Scientist: A phenylalanine on a strand of 1-deoxy-D-xylulose-5-phosphate synthase, our target, meets both helices of this minibinder.

The target sequence is: MKIDNTTSMRDAFFGVVYDKAKEDDRVVVVSADMGAPSLDRFRRDFPNRFFNVGIAEHNMIAIASGLASEGKKVYTYAIAPFITSRCYEFTKLNAGLMKFPIKLVGVGAGFSYDDSGPTHHTTEDISIMRAIPHLEIYSPSDSVSAVKIAEMMDNSQNPSYARLDRKILPLVHDEDETFEKGFKELNRGKDIAILTTGNMVHTALEVSQRMGRENVGVIELYKIKPINPAVKDALTQYRQIVSLEEHLLEGGLGSIVSEIITDNNLPVKLKRIGLKDFIYAYGGRENIQKICKIDADSVIAEIRKL

The starting binder is: SDEEELRRLERQAEFILEMIRKLEKRLATGGDMSPFYRLFLAEALRAFKSLYAFVQRQIRDVRARM

Computed backbone of the complex, before any changes:
Amino acid sequence: MKIDNTTSMRDAFFGVVYDKAKEDDRVVVVSADMGAPSLDRFRRDFPNRFFNVGIAEHNMIAIASGLASEGKKVYTYAIAPFITSRCYEFTKLNAGLMKFPIKLVGVGAGFSYDDSGPTHHTTEDISIMRAIPHLEIYSPSDSVSAVKIAEMMDNSQNPSYARLDRKILPLVHDEDETFEKGFKELNRGKDIAILTTGNMVHTALEVSQRMGRENVGVIELYKIKPINPAVKDALTQYRQIVSLEEHLLEGGLGSIVSEIITDNNLPVKLKRIGLKDFIYAYGGRENIQKICKIDADSVIAEIRKL
Amino acid sequence: SDEEELRRLERQAEFILEMIRKLEKRLATGGDMSPFYRLFLAEALRAFKSLYAFVQRQIRDVRARM
């Protein structure tokens, strides 16, 4: 599978799933009434291992659980706000309580569906999904990390959720990078680091470049749950952490960092940058991010106050 | 083509029916299964029966236009 700067996360992720399906007859895909070109080849070549459930995401979770109980490796797919919110109670019970190792794949993290209005924004998924025990949560920054995450999810015995971006994003990672710790120190700063995930990695890297890479570090968290305890060692290298998220502040990335700092009595200050409300705006992701003050200019302004 | 679509749907229906039979057998014979686990398998069985009916409607629709 080839990854370049025209490869979407969805194509990258399901390219791995397709390759796994060629070698492993346990691999099954269940989709909730989505015409995704990324699945056309899978549907064609593995017709008895692909199921469209219609608009019934709760049934999708129950079907996936039944398949998993028979030893299948089951990937469920829908738009991120639907696969997280619409079937939440089923996911809580089947994944959290019963521990069926189902794999939930949502496309449309944050504002990546930026012209369909707030019903297609996914700005609370980390908060609600991290409340589910045992559920692994993954958040790629580019299509290379989406490949690595698909491989990690395929190898996992736990239920999992991947929050994929709808946009084609620049590449951050090389194909030969090791993905095992759940986080990466993309850039080492002196006193302050931005800790972030997903598409906001690109904003954090821009901020670091504009303020001097030696001055502002960047920490990417690509496995949101469980948190690797080693992340605290990366945090304690800094006097100040800035958490940055295209997500509501309540229960999001900043909350996770707050928990780590508080629970371990770390001598690290935290500034949280994220959303305070749902956004009734159109006009593209950059415009919406600027309105929410999570764009690079706004982040730089906040860092200068620290 | 309609013929290729019909064949795909029929293979899906066979797989779904096999899953229904497997789940029915497990529920009938799973003596050591916890009552809670049993409840979730029964819910999966109902979901597969619903999916079977959905696929059968698609088969009828394809046949009607051939």
């Amino acid at each position: 599978m080839k990854i370049d700067n025209t490869t979407s996360m969805r194509d990258a992720f399901f390219g791995v799933v397709y390759d796994k399906a060629k070698e492993d007859d346990r691999v099954v895909v269940v989709s909730a009434d989505m015409g995704a070109p990324s699945l056309d080849r899978f549907r064609r070549d593995f017709p008895n291992r692909f199921f469209n459930v219609g608009i019934a995401e709760h049934n999708m979770i129950a079907i996936a659980s039944g398949l998993a109980s028979e030893g299948k490796k089951v990937y469920t797919y829908a738009i991120a706000p639907f696969i997280t919110s619409r079937c939440y109670e089923f996911t809580k019970l089947n994944a959290g309580l019963m521990k069926f190792p189902i794999k939930l794949v949502g496309v449309g993290a944050g504002f990546s569906y930026d012209d369909s209005g707030p019903t297609h924004h996914t700005t609370e998924d980390i908060s609600i999904m991290r409340a589910i025990p045992h559920l692994e949560i993954y958040s790629p920054s580019d299509s290379v990390s989406a490949v690595k995450i698909a491989e990690m999810m395929d190898n996992s015995q736990n239920p999992s959720y991947a929050r994929l971006d709808r946009k084609i994003l620049p590449l951050v990672h090389d194909e030969d990078e090791t993905f095992e710790k759940g986080f990466k120190e993309l850039n080492r700063g002196k006193d302050i680091a931005i800790l972030t995930t997903g598409n906001m990695v690109h904003t954090a890297l821009e901020v670091s470049q504009r303020m001097g890479r030696e001055n502002v570090g960047v920490i990417e968290l690509y496995k949101i749950k469980p948190i690797n305890p080693a992340v605290k060692d990366a945090l304690t290298q800094y006097r100040q952490i800035v958490s940055l998220e295209e997500h509501l502040l309540e229960g999001g990335l900043g909350s996770i960092v707050s928990e780590i700092i508080t629970d371990n009595n770390l001598p690290v200050k935290l500034k949280r940058i994220g959303l305070k409300d749902f956004i009734y705006a159109y006009g593209g992701r950059e415009n919406i991010q600027k309105i929410c003050k999570i764009d690079a200019d706004s982040v730089i302004a906040e860092i200068r106050k620290l | 083509s309609d013929e290729e679509e019909l064949r795909r749907l029929e293979r899906q229906a066979e797989f779904i029916l096999e899953m229904i039979r497997k789940l029915e057998k497990r529920l009938a014979t799973g003596g050591d299964m916890s009552p809670f686990y049993r409840l979730f398998l029964a819910e999966a069985l109902r979901a597969f029966k619903s999916l079977y009916a959905f696929v059968q409607r698609q088969i009828r629709d394809v046949r009607a236009r051939m």

Colleague: That is target F51. Each outcome here comes from a computed assessment of a modelled structure, and neither is confirmed by experiment. Every mutation is compared with the baseline, the best design so far.

Scientist: What does the first trial, R26K in binder helix 1, do?

Colleague: The predicted effect is neutral, so the baseline stays. Arginine forms a salt bridge with target E70 and hydrogen bonds to the backbone and side chain of target S69. Lysine keeps the bridge and the backbone bond, which seem sufficient, even though binder F40 loses contact with target F100.

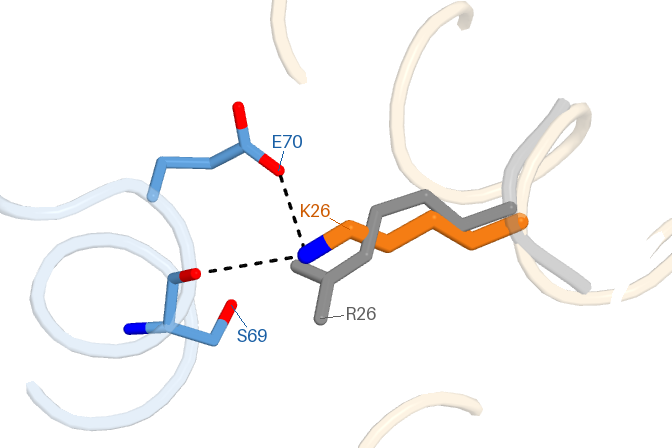
R26K beside target S69 and E70, with the old side chain in gray, the new in orange and target residues in blue. Only one of the repeated predictions is pictured each time, with dashes for its possible hydrogen bonds; only those that persist from model to model count as bonds in the text.

Scientist: And R26V at the same position?

Colleague: It is computed to be unfavorable. Valine makes no lasting contact with the target. Short and uncharged, it can replace neither the bonds to S69 nor the bridge to E70, which probably accounts for the cost.

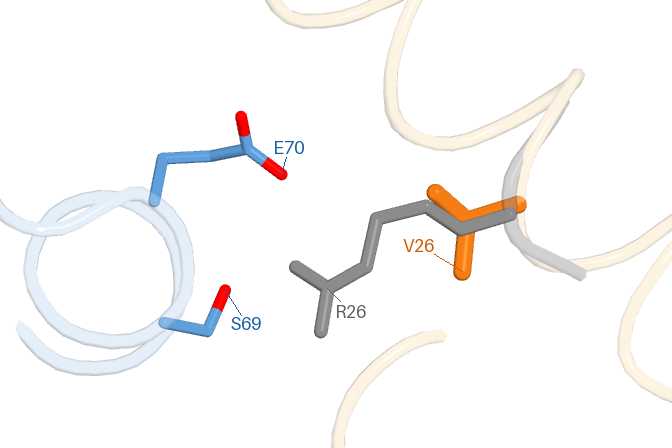
R26V with target S69 and E70.

Scientist: How about L41M in binder helix 2?

Colleague: That is computed to be neutral and is not kept. Leucine only grazes target S69, while methionine rests against both S69 and F100. Losses elsewhere may offset this: binder K22 leaves target E70, binder F40 leaves target F100, and binder R26 loses its bond to the S69 backbone.

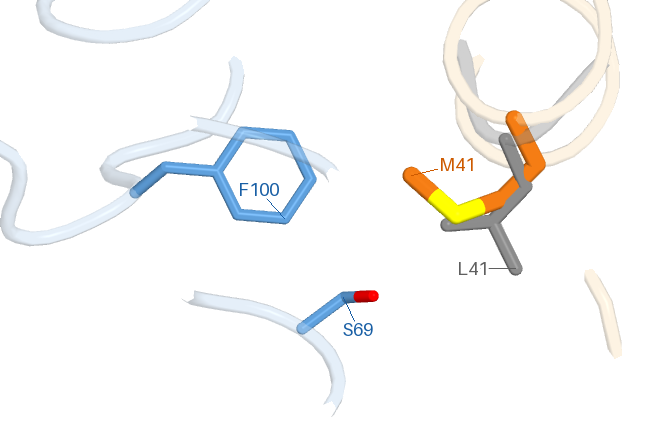
L41M near target S69 and F100.

Scientist: What happens with F36L, also in helix 2?

Colleague: The predicted effect is positive, and L36 enters the baseline. Phenylalanine hardly reaches target M98, whereas leucine settles against target L97 and M98. The smaller, more flexible side chain may fit this nonpolar patch better than a rigid ring.

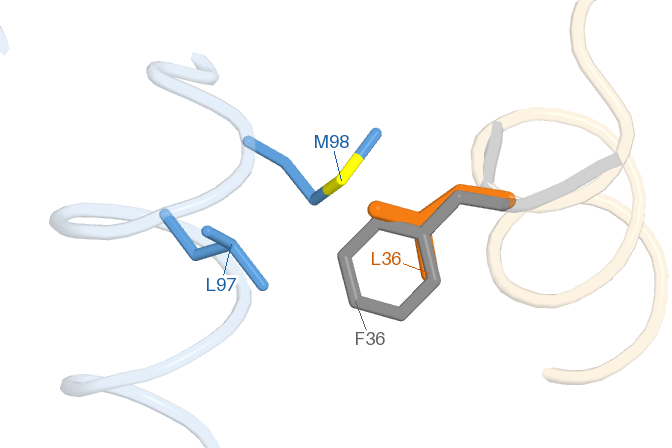
F36L with target L97 and M98.

Scientist: And next door on the binder, Y37T?

Colleague: This mutation is computed to be unfavorable. Tyrosine lies against target M98 and F100, but threonine merely brushes M98. It seems too short to cover those nonpolar side chains.

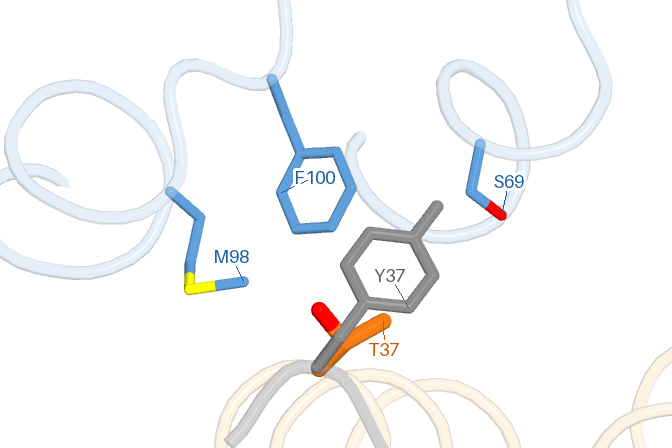
Y37T among target S69, M98 and F100.

Scientist: Further along helix 2, what does F48R do?

Colleague: Its predicted effect is strongly negative. Phenylalanine sits against target I63 and L67, on the hydrophobic face of a helix. With arginine, the binder cannot be placed reliably, so there are no new contacts to interpret. The cost of burying a charge is a plausible cause.

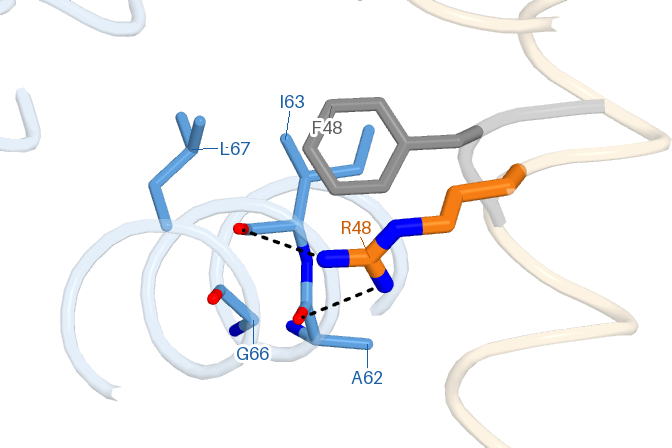
F48R with target A62, I63, G66 and L67.

Scientist: How does L51I, in the same binder helix, fare?

Colleague: It is computed to be strongly unfavorable. Leucine touches target F51, V53 and I63. Isoleucine keeps V53 and I63 but loses F51, and binder Q12 also comes off that ring. Branching nearer the backbone may spoil a close fit, even with size and hydrophobicity unchanged.

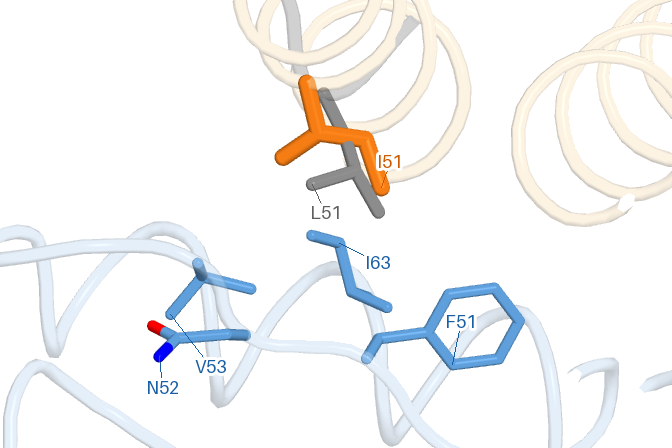
L51I alongside target F51, N52, V53 and I63.

Scientist: Back at binder position 37, what about Y37D?

Colleague: The predicted effect is negative. Like threonine, aspartate gives up target F100 and only skims M98. Since both the uncharged and the charged replacement suffer, losing the ring's packing is the simplest explanation.

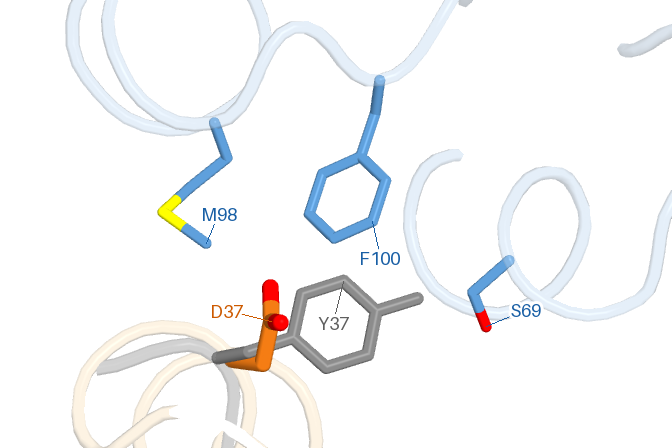
Y37D with target S69, M98 and F100.

Scientist: What comes of F15A in binder helix 1?

Colleague: It is computed to be favorable, so A15 joins L36 in the baseline. Phenylalanine contacts target F51 and L67, while alanine meets target N48 and F51. Binder E5 gains a salt bridge with target R43, although binder Q12 loses its hydrogen bond to the backbone of target F50. Removing bulk may let the helix settle differently.

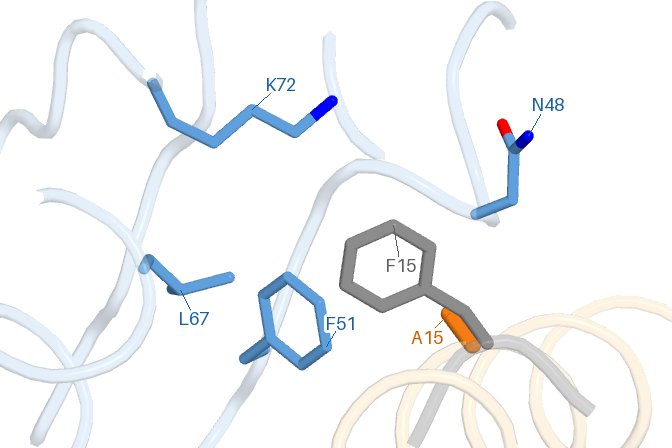
F15A near target N48, F51, L67 and K72.

Scientist: And the trial of F48E in helix 2?

Colleague: Here the predicted effect is strongly negative. Phenylalanine's packing against target I63 and L67 gives way to a complex with no dependable arrangement. With either charge faring so poorly, this patch appears to need a hydrophobic partner.

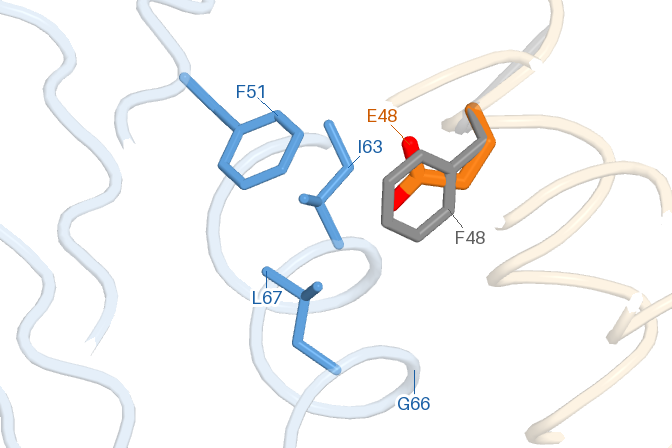
F48E laid onto the earlier design's pose, with target F51, I63, G66 and L67.

Scientist: What about its binder neighbour, with A47V?

Colleague: That is computed to be unfavorable. Alanine fits against target N59 and I63. Valine keeps both and adds target A62, but binder L51 loses target F51, as in the L51I trial. The added bulk may wedge the helix away from a more valuable contact.

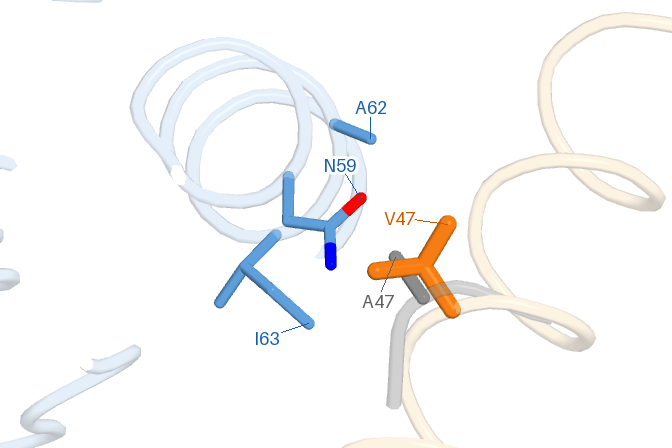
A47V beside target N59, A62 and I63.

Scientist: How does R26E in helix 1 turn out?

Colleague: It is computed to be strongly unfavorable. Arginine's bonds to target S69 and E70 disappear, and glutamate puts a negative charge near E70. Repulsion would explain why it costs more than valine, while positively charged lysine is tolerated.

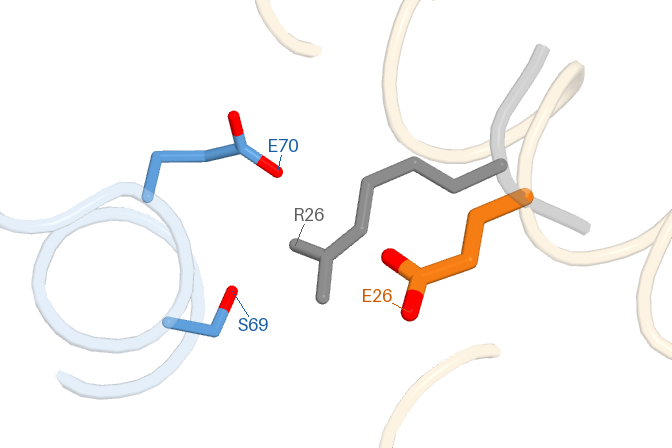
R26E with target S69 and E70.

Scientist: And I16P in that helix?

Colleague: The predicted effect is negative. Proline touches target F51 just as isoleucine does, and binder F48 now reaches that ring too. However, binder E5 loses its bridge to target R43, and binder R8 leaves target P47. Proline lacks the backbone hydrogen that a helix uses for bonding, so it may distort this stretch.

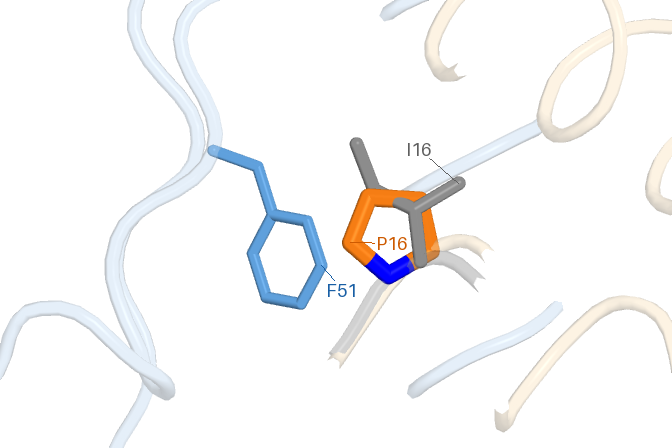
I16P next to target F51.

Scientist: What does R8I, earlier in helix 1, do?

Colleague: It is computed to be favorable, and the baseline takes it on. Arginine rests against target R43 and P47, bringing its positive charge close to that of R43. Isoleucine keeps both contacts without the charge, probably relieving repulsion.

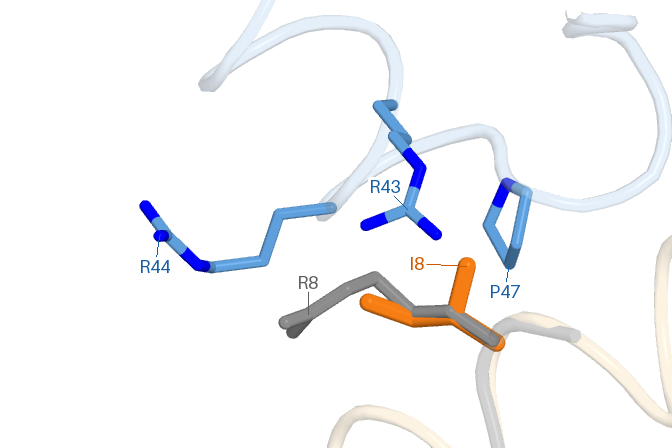
R8I with target R43, R44 and P47.

Scientist: Which design is best overall?

Colleague: The one carrying F36L, F15A and R8I. Against the start, their combined predicted effect is strongly positive, and the interface is modelled with confidence.

Its sequence is: SDEEELRILERQAEAILEMIRKLEKRLATGGDMSPLYRLFLAEALRAFKSLYAFVQRQIRDVRARM

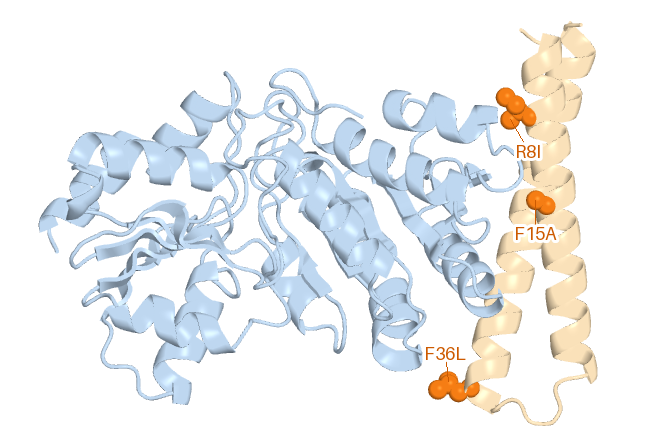
The whole final complex, with the target in pale blue, the binder in pale orange and the side chains changed by R8I, F15A and F36L as orange spheres.

Scientist: So what does this target want from a binder?

Colleague: The predictions favor a closely fitted hydrophobic core, with binder F48 against target I63 and L67, and binder L51 against target F51, V53 and I63. They prefer small side chains at binder positions 15 and 47. Around target M98, they favor leucine at binder position 36 and tyrosine's ring at 37. At the edges, they favor a long, positively charged side chain at binder position 26, facing target S69 and E70, and a nonpolar one at 8, beside target R43.

On the binder, the predictions argue against charge at 48, isoleucine at 51, extra bulk at 47, short polar residues at 37, proline at 16, and a short nonpolar or acidic residue at 26.